Mutations in a Nanobody Bound to a NIPSNAP Domain

The residue that stands out in this site is a proline, set in a helix just after a loop serine and flanked by acidic side chains. It belongs to a NIPSNAP domain-containing protein from Actinomycetes, and the sequence shown may be only one domain of that protein.

Target sequence: MSTVQLRRYQVKSGEMEGFVERWHLVLPARQQYGFEVLFAFVDRSTNQFVWAVSYEGDSDDFDAAEKRLMESPEGAAIRAEYQAADHRGRLPVELLDDMFITKVDVLHQIWPTT

The binder is a nanobody, numbered sequentially along the chain shown.

Starting nanobody: EVQLVESGGGLVRAGGSLRLSCAASLRTSSGIRSTFGWFRQDPGKEREFVAAIIWQRDFTSYPDSVKGRFTISKDNARNAVYLQMNNLKPEDTAVYYCAVVLIDKPRPSLATYWGQGTQVTVSS

Structure prediction before any mutation:
Amino acid sequence: MSTVQLRRYQVKSGEMEGFVERWHLVLPARQQYGFEVLFAFVDRSTNQFVWAVSYEGDSDDFDAAEKRLMESPEGAAIRAEYQAADHRGRLPVELLDDMFITKVDVLHQIWPTT
Amino acid sequence: EVQLVESGGGLVRAGGSLRLSCAASLRTSSGIRSTFGWFRQDPGKEREFVAAIIWQRDFTSYPDSVKGRFTISKDNARNAVYLQMNNLKPEDTAVYYCAVVLIDKPRPSLATYWGQGTQVTVSS
């Protein structure tokens, strides 16, 4: 049983490459703490970045794992990165027009069958 | 390899101040980023994040429990980070650890190094 978090970010015009670069910097810490990236795509037609992570367990297990990550040294680096301005003085959230985060207790996988 | 050496711990009365130091031997290479942090731990409890600084961006982060009382800073010339702890309370009593997280940017990977710890004791 896995809990999945789907994230969809509406990125400002011209900012996608910078946003993806910063996203890459925080990815290894999530992987180290048991989060698996299911996919990560740039949708050029809408200028959205869409990605999903899973963790084995229910929603409470997911939240506990994320707390352990954020309280770790690796998580401190993530928090510091989220609060760090780029060369133009802009935080990662300032590169977005909108952000949609949906946690799903279990994705019902219909293809391929497990 | 990175070696971290903490100093500056000790006994202090409530309301007092201490300054912890963490000297780092750090090999630089193109593309390596580093984040230094201070953490603390009481026996039998989980360690607690205290402060972080991104070396290359001079950005700092703190949890609410120490914000406004603690300040992390760096010294480029000495390759060192400091933790200035003001208005200390008995609940700040802990072993304080310096840590560094390195990210090898051309091939993203994390390496975490820890110091041996320095005891801070705050008496009533």

The proline is Pro73 of the target. In the starting complex four nanobody residues rest against it: Phe39 and Trp114 from the framework, and Val101 and Thr112 from CDR3. Thr112 also hydrogen-bonds to the target's Glu74. Farther along the target lie several small alanines and the acidic Glu81, which forms a salt bridge with the nanobody's Arg33. Near CDR2 the surface turns basic, with Arg22 and Arg88.

Structures and effects alike are computed, not measured: each reported effect rests on how a structure prediction model rates the interface. Each mutant is compared with the working design, the best found so far, which at the outset is the starting nanobody.

The first mutant carries R57E, in CDR2. Relative to the working design, R57E is predicted to favor complex formation with the target, and it is carried forward. Arg57 sits against the target's Ala84 and close to Arg22, a residue of the same charge. Glu57 has only slight contact with Ala84, but removing the positive charge probably relieves repulsion. In CDR3, Ile103 now touches Glu81 and Lys105 forms a salt bridge with it, while Leu110 leaves Pro28.

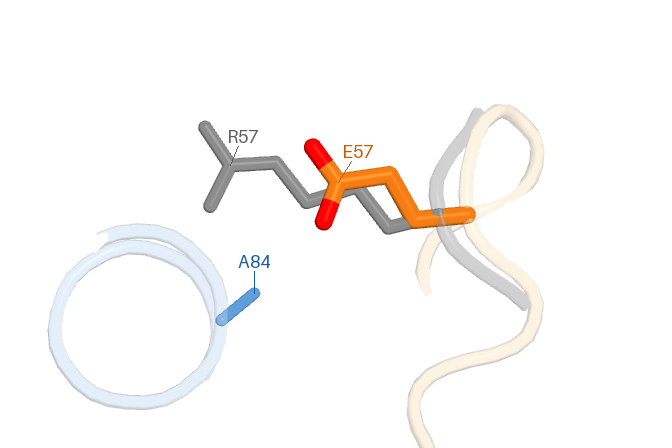
R57E near Ala84 of the target, with the old side chain in gray, the new one in orange and target residues in blue. Throughout, dashed lines are the polar contacts of just the one model drawn; the text goes by what most predictions agree on, which may be fewer bonds.

The next mutant carries K105Y, in CDR3. The change is predicted to hurt binding, and the working design stays as it is. Lys105 pairs with the target's Glu81, whereas Tyr105 lies against Leu25. Pro108 and Leu110 gain contacts with Leu25 and Pro28, yet these apparently do not repay the lost salt bridge, which an uncharged tyrosine cannot form.

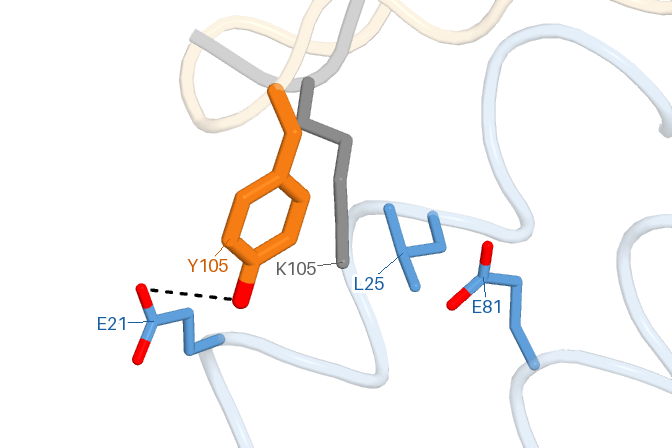
K105Y, shown with Glu21, Leu25 and Glu81 of the target.

I103N/T112I changes two CDR3 residues together. The mutant binds the target much worse, by prediction, and is set aside. In the working design Ile103 covers the target's Ala77 and Glu81, while Thr112 touches Pro73 and Glu74 and hydrogen-bonds to Glu74. The model settles on no reliable placement for the mutant, so its new contacts cannot be read. Isoleucine's side chain cannot make that hydrogen bond, which may contribute, but the pair does not show which mutation does the harm.

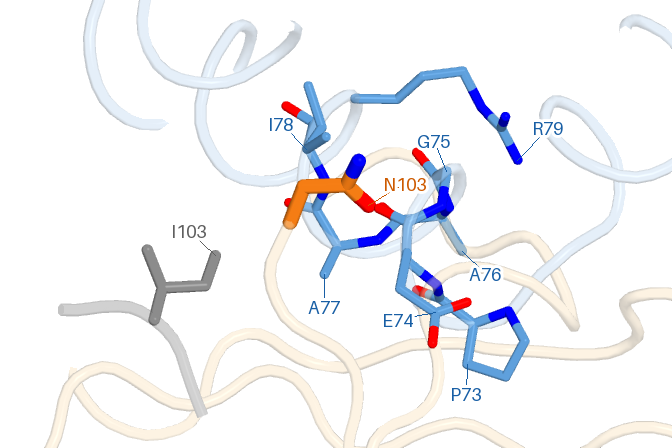
I103N, laid onto the earlier design's pose, with target residues 73 to 79.

T35S trims a CDR1 side chain by one methyl group. Its predicted consequence for complex formation with the target is a large loss, and the mutation is not kept. Thr35 rests on the target's Ala77; with Ser35 the model no longer places the complex with confidence. The missing methyl probably weakens this small nonpolar contact, though that alone hardly accounts for so large an effect.

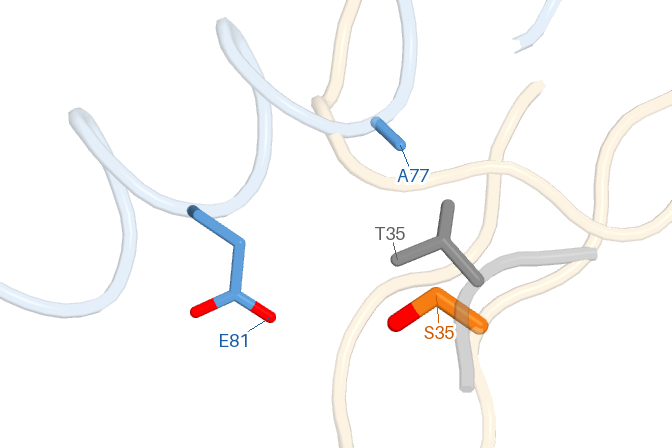
T35S, laid onto the earlier design's pose, with Ala77 and Glu81 of the target.

V101L lengthens a nonpolar side chain in CDR3. Relative to the working design, it is predicted to disfavor complex formation strongly, and it is dropped. Val101 touches the target's Pro73 and Ala77; Leu101 keeps Ala77 but exchanges Pro73 for Glu74. Ile103 and Lys105 both lose their contacts with Glu81, while Ser61 gains a hydrogen bond to Gln83. The larger side chain probably fits poorly here.

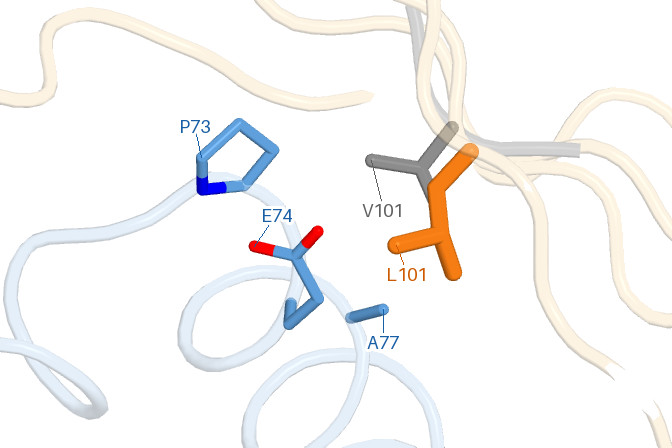
V101L beside Pro73, Glu74 and Ala77 of the target.

V101P/I103T again alters two CDR3 positions at once. The combined change is predicted to hurt binding badly, and the working design stands. Val101 lies on the target's Pro73 and Ala77, and Ile103 on Ala77 and Glu81; the mutant yields no dependable pose. Both replacements reduce nonpolar surface, a plausible cause, but the two effects cannot be separated.

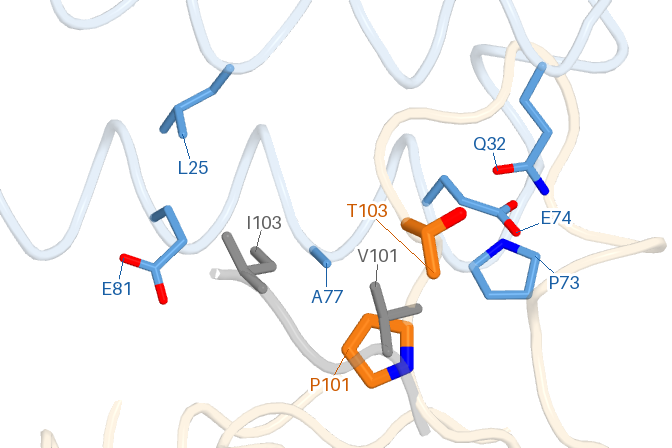
V101P and I103T, laid onto the earlier design's pose, with target residues including Pro73, Ala77 and Glu81.

R33I replaces a charged CDR1 residue with a nonpolar one. The mutant binds the target much worse, by prediction, and goes no further. Arg33 contacts the target's Glu81 and forms a salt bridge with it. Isoleucine has no charge with which to answer that glutamate, which probably matters a good deal, since the model finds no trustworthy arrangement for the mutant.

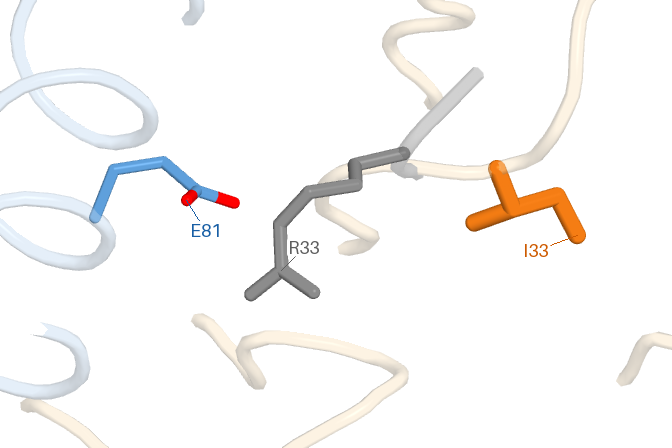
R33I, laid onto the earlier design's pose, with Glu81 of the target.

E57W returns to the CDR2 position altered by R57E. Its predicted consequence for complex formation with the target is a large loss, so Glu57 remains. Trp57 lies more fully on the target's Ala84 than Glu57 does, and Pro108 and Leu110 pick up Leu25 and Pro28, but Ile54 loses Glu81. Tryptophan lacks the negative charge that suits this basic neighborhood, a likely factor, though the contacts do not explain the size of the drop.

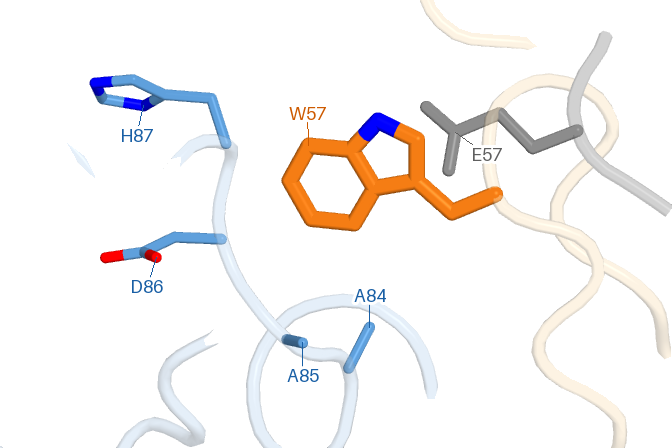
E57W beside target residues Ala84, Ala85, Asp86 and His87.

T35Y puts a large aromatic residue at the CDR1 position seen in T35S. Relative to the working design, it is predicted to disfavor complex formation, and Thr35 is retained. Tyr35 gains much of its own: it touches the target's Ala77, Ala80 and Glu81 and hydrogen-bonds to Glu81. Leu110 also gains Pro28. Ile54 and Ile103, however, both lose Glu81, perhaps because the bulky ring crowds them out.

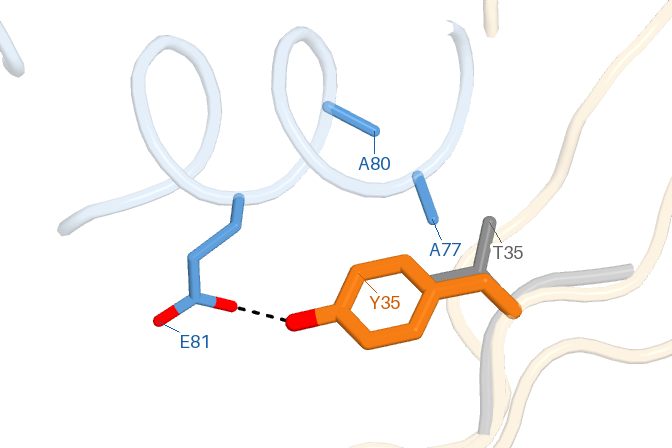
T35Y with Ala77, Ala80 and Glu81 of the target.

V101Q places a polar amide at CDR3 position 101. The change is predicted to hurt binding badly, and Val101 stays. The valine sits against the target's Pro73 and Ala77, and the glutamine mutant gives no pose firm enough to interpret. A polar side chain is probably a poor match for these nonpolar neighbors.

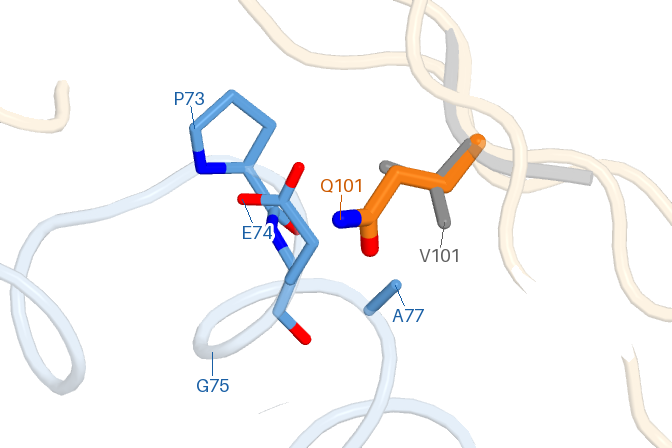
V101Q, laid onto the earlier design's pose, with Pro73, Glu74, Gly75 and Ala77 of the target.

P108Y exchanges a CDR3 proline for tyrosine. The mutant binds the target better, by prediction, and becomes the working design. Both Pro108 and Tyr108 rest on the target's His24, so the contacts themselves show little difference. The larger aromatic side chain may simply offer that histidine more surface.

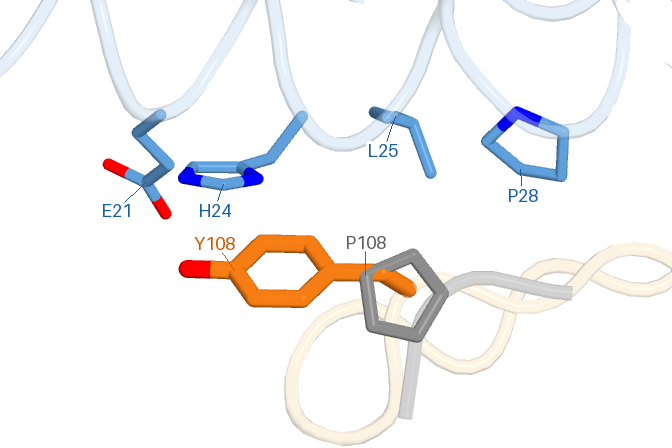
P108Y with Glu21, His24, Leu25 and Pro28 of the target.

S61T adds a methyl group in CDR2. Its predicted consequence for complex formation with the target is a loss, and Ser61 is kept. Both residues hydrogen-bond to the target's Gln83, so the visible differences lie elsewhere. Phe49 loses its packing against Glu71 and its backbone hydrogen bond to it, Glu46 comes near that same acidic residue, and Glu57 gives up a salt bridge with Arg88. Lys105 and Leu110 gain Leu25 and Pro28. The extra bulk may disturb the fit.

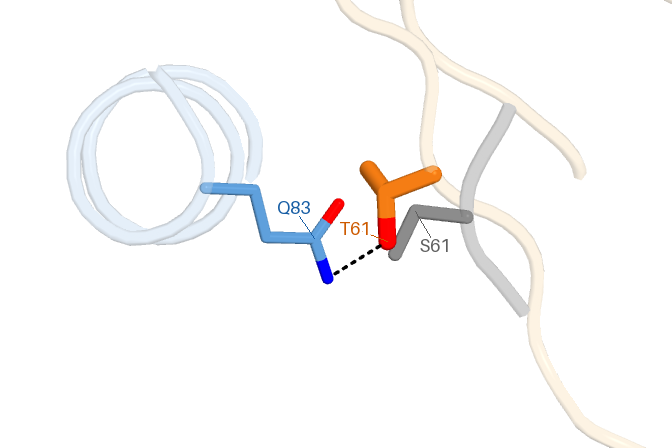
S61T beside Gln83 of the target.

E57Y tests an aromatic residue at CDR2 position 57 once more. Relative to the working design, it is predicted to disfavor complex formation, and it is not adopted. Glu57 now forms a salt bridge with the target's Arg88; Tyr57 only grazes Ala84. Phe59 trades His87 for Ala80, and Ile54 loses Glu81. The missing negative charge is the likeliest reason.

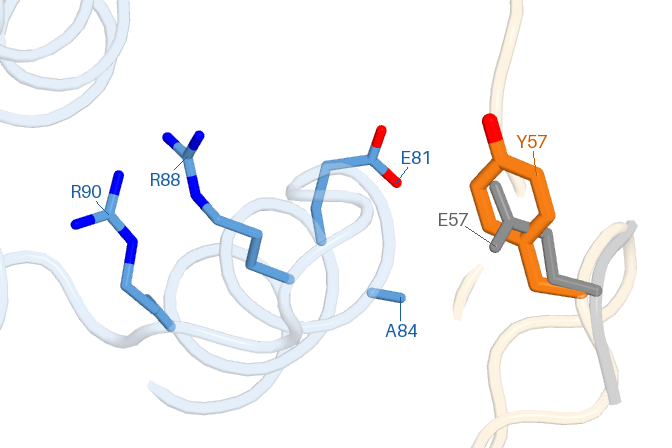
E57Y with Glu81, Ala84, Arg88 and Arg90 of the target.

V101D introduces a negative charge at CDR3 position 101. The change is predicted to hurt binding badly, and it is rejected. Val101 still covers the target's Pro73 and Ala77, and with aspartate the model reaches no settled complex. A charged group is probably unwelcome against such nonpolar partners.

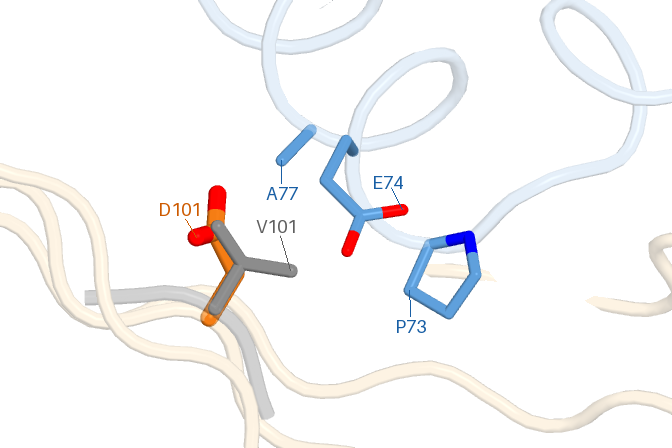
V101D, laid onto the earlier design's pose, with Pro73, Glu74 and Ala77 of the target.

V101L appears again, now in a working design that contains Tyr108. The mutant binds the target much worse, by prediction, and valine remains. Val101 holds the same contacts with the target's Pro73 and Ala77 as before, but this time the leucine mutant has no clear pose at all. The extra length again seems ill suited to the position.

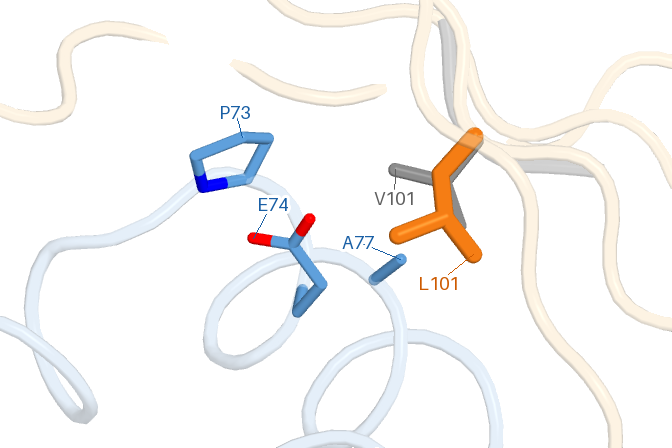
V101L, in the Tyr108 background, with Pro73, Glu74 and Ala77 of the target.

S109T/A111T alters two CDR3 residues on either side of Leu110. The pair's predicted consequence for complex formation with the target is a gain, and both mutations are carried forward. Ser109 has only marginal contact with the target's Leu25, Ala111 has no lasting contact, and neither threonine establishes one. The contacts therefore do not explain the improvement, nor can it be assigned to either mutation.

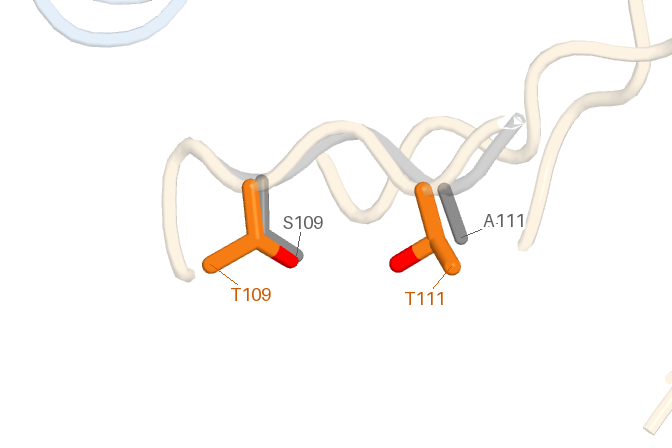
S109T and A111T, with no target residue close enough to be drawn.

S61Q enlarges the CDR2 residue that S61T also changes. Relative to the working design, it is predicted to leave complex formation about unaffected, and Ser61 is kept. Gln61 preserves the hydrogen bond to the target's Gln83, adds one to the backbone of Ala80, and lies against Arg79 and Ala80. These additions bring no predicted benefit, and the contacts do not show why.

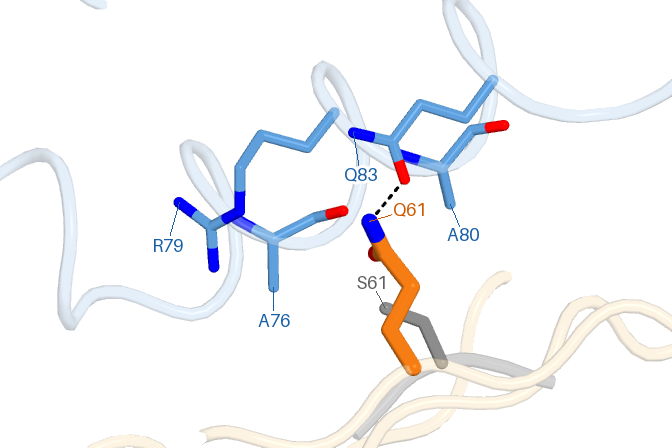
S61Q with Ala76, Arg79, Ala80 and Gln83 of the target.

F59N replaces an aromatic CDR2 residue with a small polar one. The change is predicted to hurt binding, and Phe59 stays. The phenylalanine spreads over the target's Ala80, Gln83 and Ala84; Asn59 keeps only a hydrogen bond to the backbone of Ala80. The whole pose shifts: Phe39 loses Glu71 and Ala76, Glu46 loses Arg68, and Arg33 comes near Arg22, although Glu57 pairs with Arg22 and Lys105 reaches Leu25. Lost nonpolar surface is the probable cause.

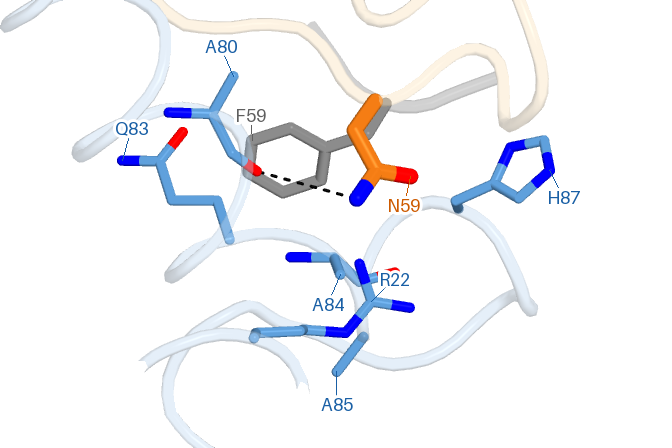
F59N, with the old nanobody laid onto the new pose, near Ala80, Gln83 and Ala84 of the target.

S34Y enlarges a CDR1 residue next to Arg33. The mutant binds the target about equally well, by prediction, and the working design does not change. Neither Ser34 nor Tyr34 has a lasting contact with the target, which fits the small effect, although Ile54 loses Glu81.

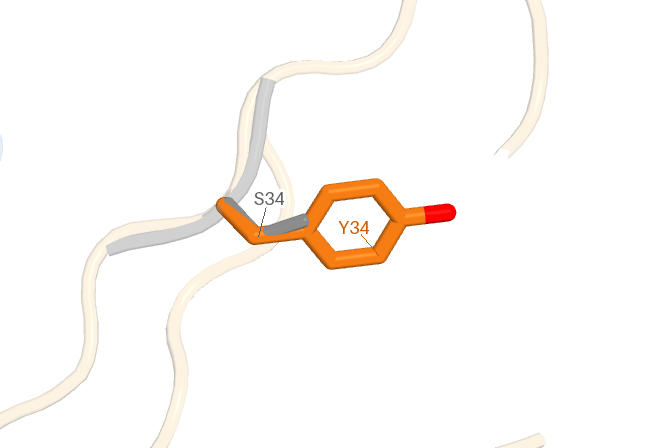
S34Y, with no target residue close enough to be drawn.

The best design overall is thus the starting nanobody with R57E/P108Y/S109T/A111T, and it is predicted to bind far better than the start.

Final nanobody: EVQLVESGGGLVRAGGSLRLSCAASLRTSSGIRSTFGWFRQDPGKEREFVAAIIWQEDFTSYPDSVKGRFTISKDNARNAVYLQMNNLKPEDTAVYYCAVVLIDKPRYTLTTYWGQGTQVTVSS

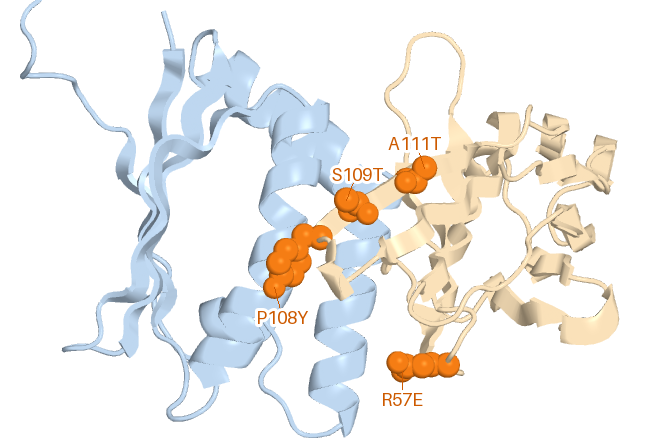
The whole final complex, with the target in pale blue, the nanobody in pale orange and the changed side chains as orange spheres.

What this target wants, as far as the predictions show, is a nonpolar core with well-placed charges around it. At position 101, beside the target's Pro73 and Ala77, they favor valine: leucine fails twice, and glutamine and aspartate fail too. Proline also fails there, but only together with I103T. Position 35 favors threonine over both smaller serine and larger tyrosine, and position 59 favors phenylalanine over asparagine.

Charge should answer charge. Arg33 and Lys105 suit the target's Glu81, and their uncharged replacements do worse. Glu57 suits the basic area around Arg22 and Arg88 better than arginine, tryptophan or tyrosine. Ile103 and Thr112 make useful-looking contacts, but they are changed only in combinations, so their separate worth remains uncertain.

At position 108 tyrosine is favored over proline, near the target's His24 and Leu25. Threonines at 109 and 111 help as a pair, for reasons the contacts do not reveal. Position 61 accepts serine or glutamine but not threonine, and position 34 tolerates tyrosine without gain.

The predictions advise against polar or longer side chains at 101, the loss of charge facing Glu81, and positive or aromatic residues at 57. They also caution against counting contacts: E57W, T35Y and S61Q all add some at their own positions, and none is predicted to improve the complex.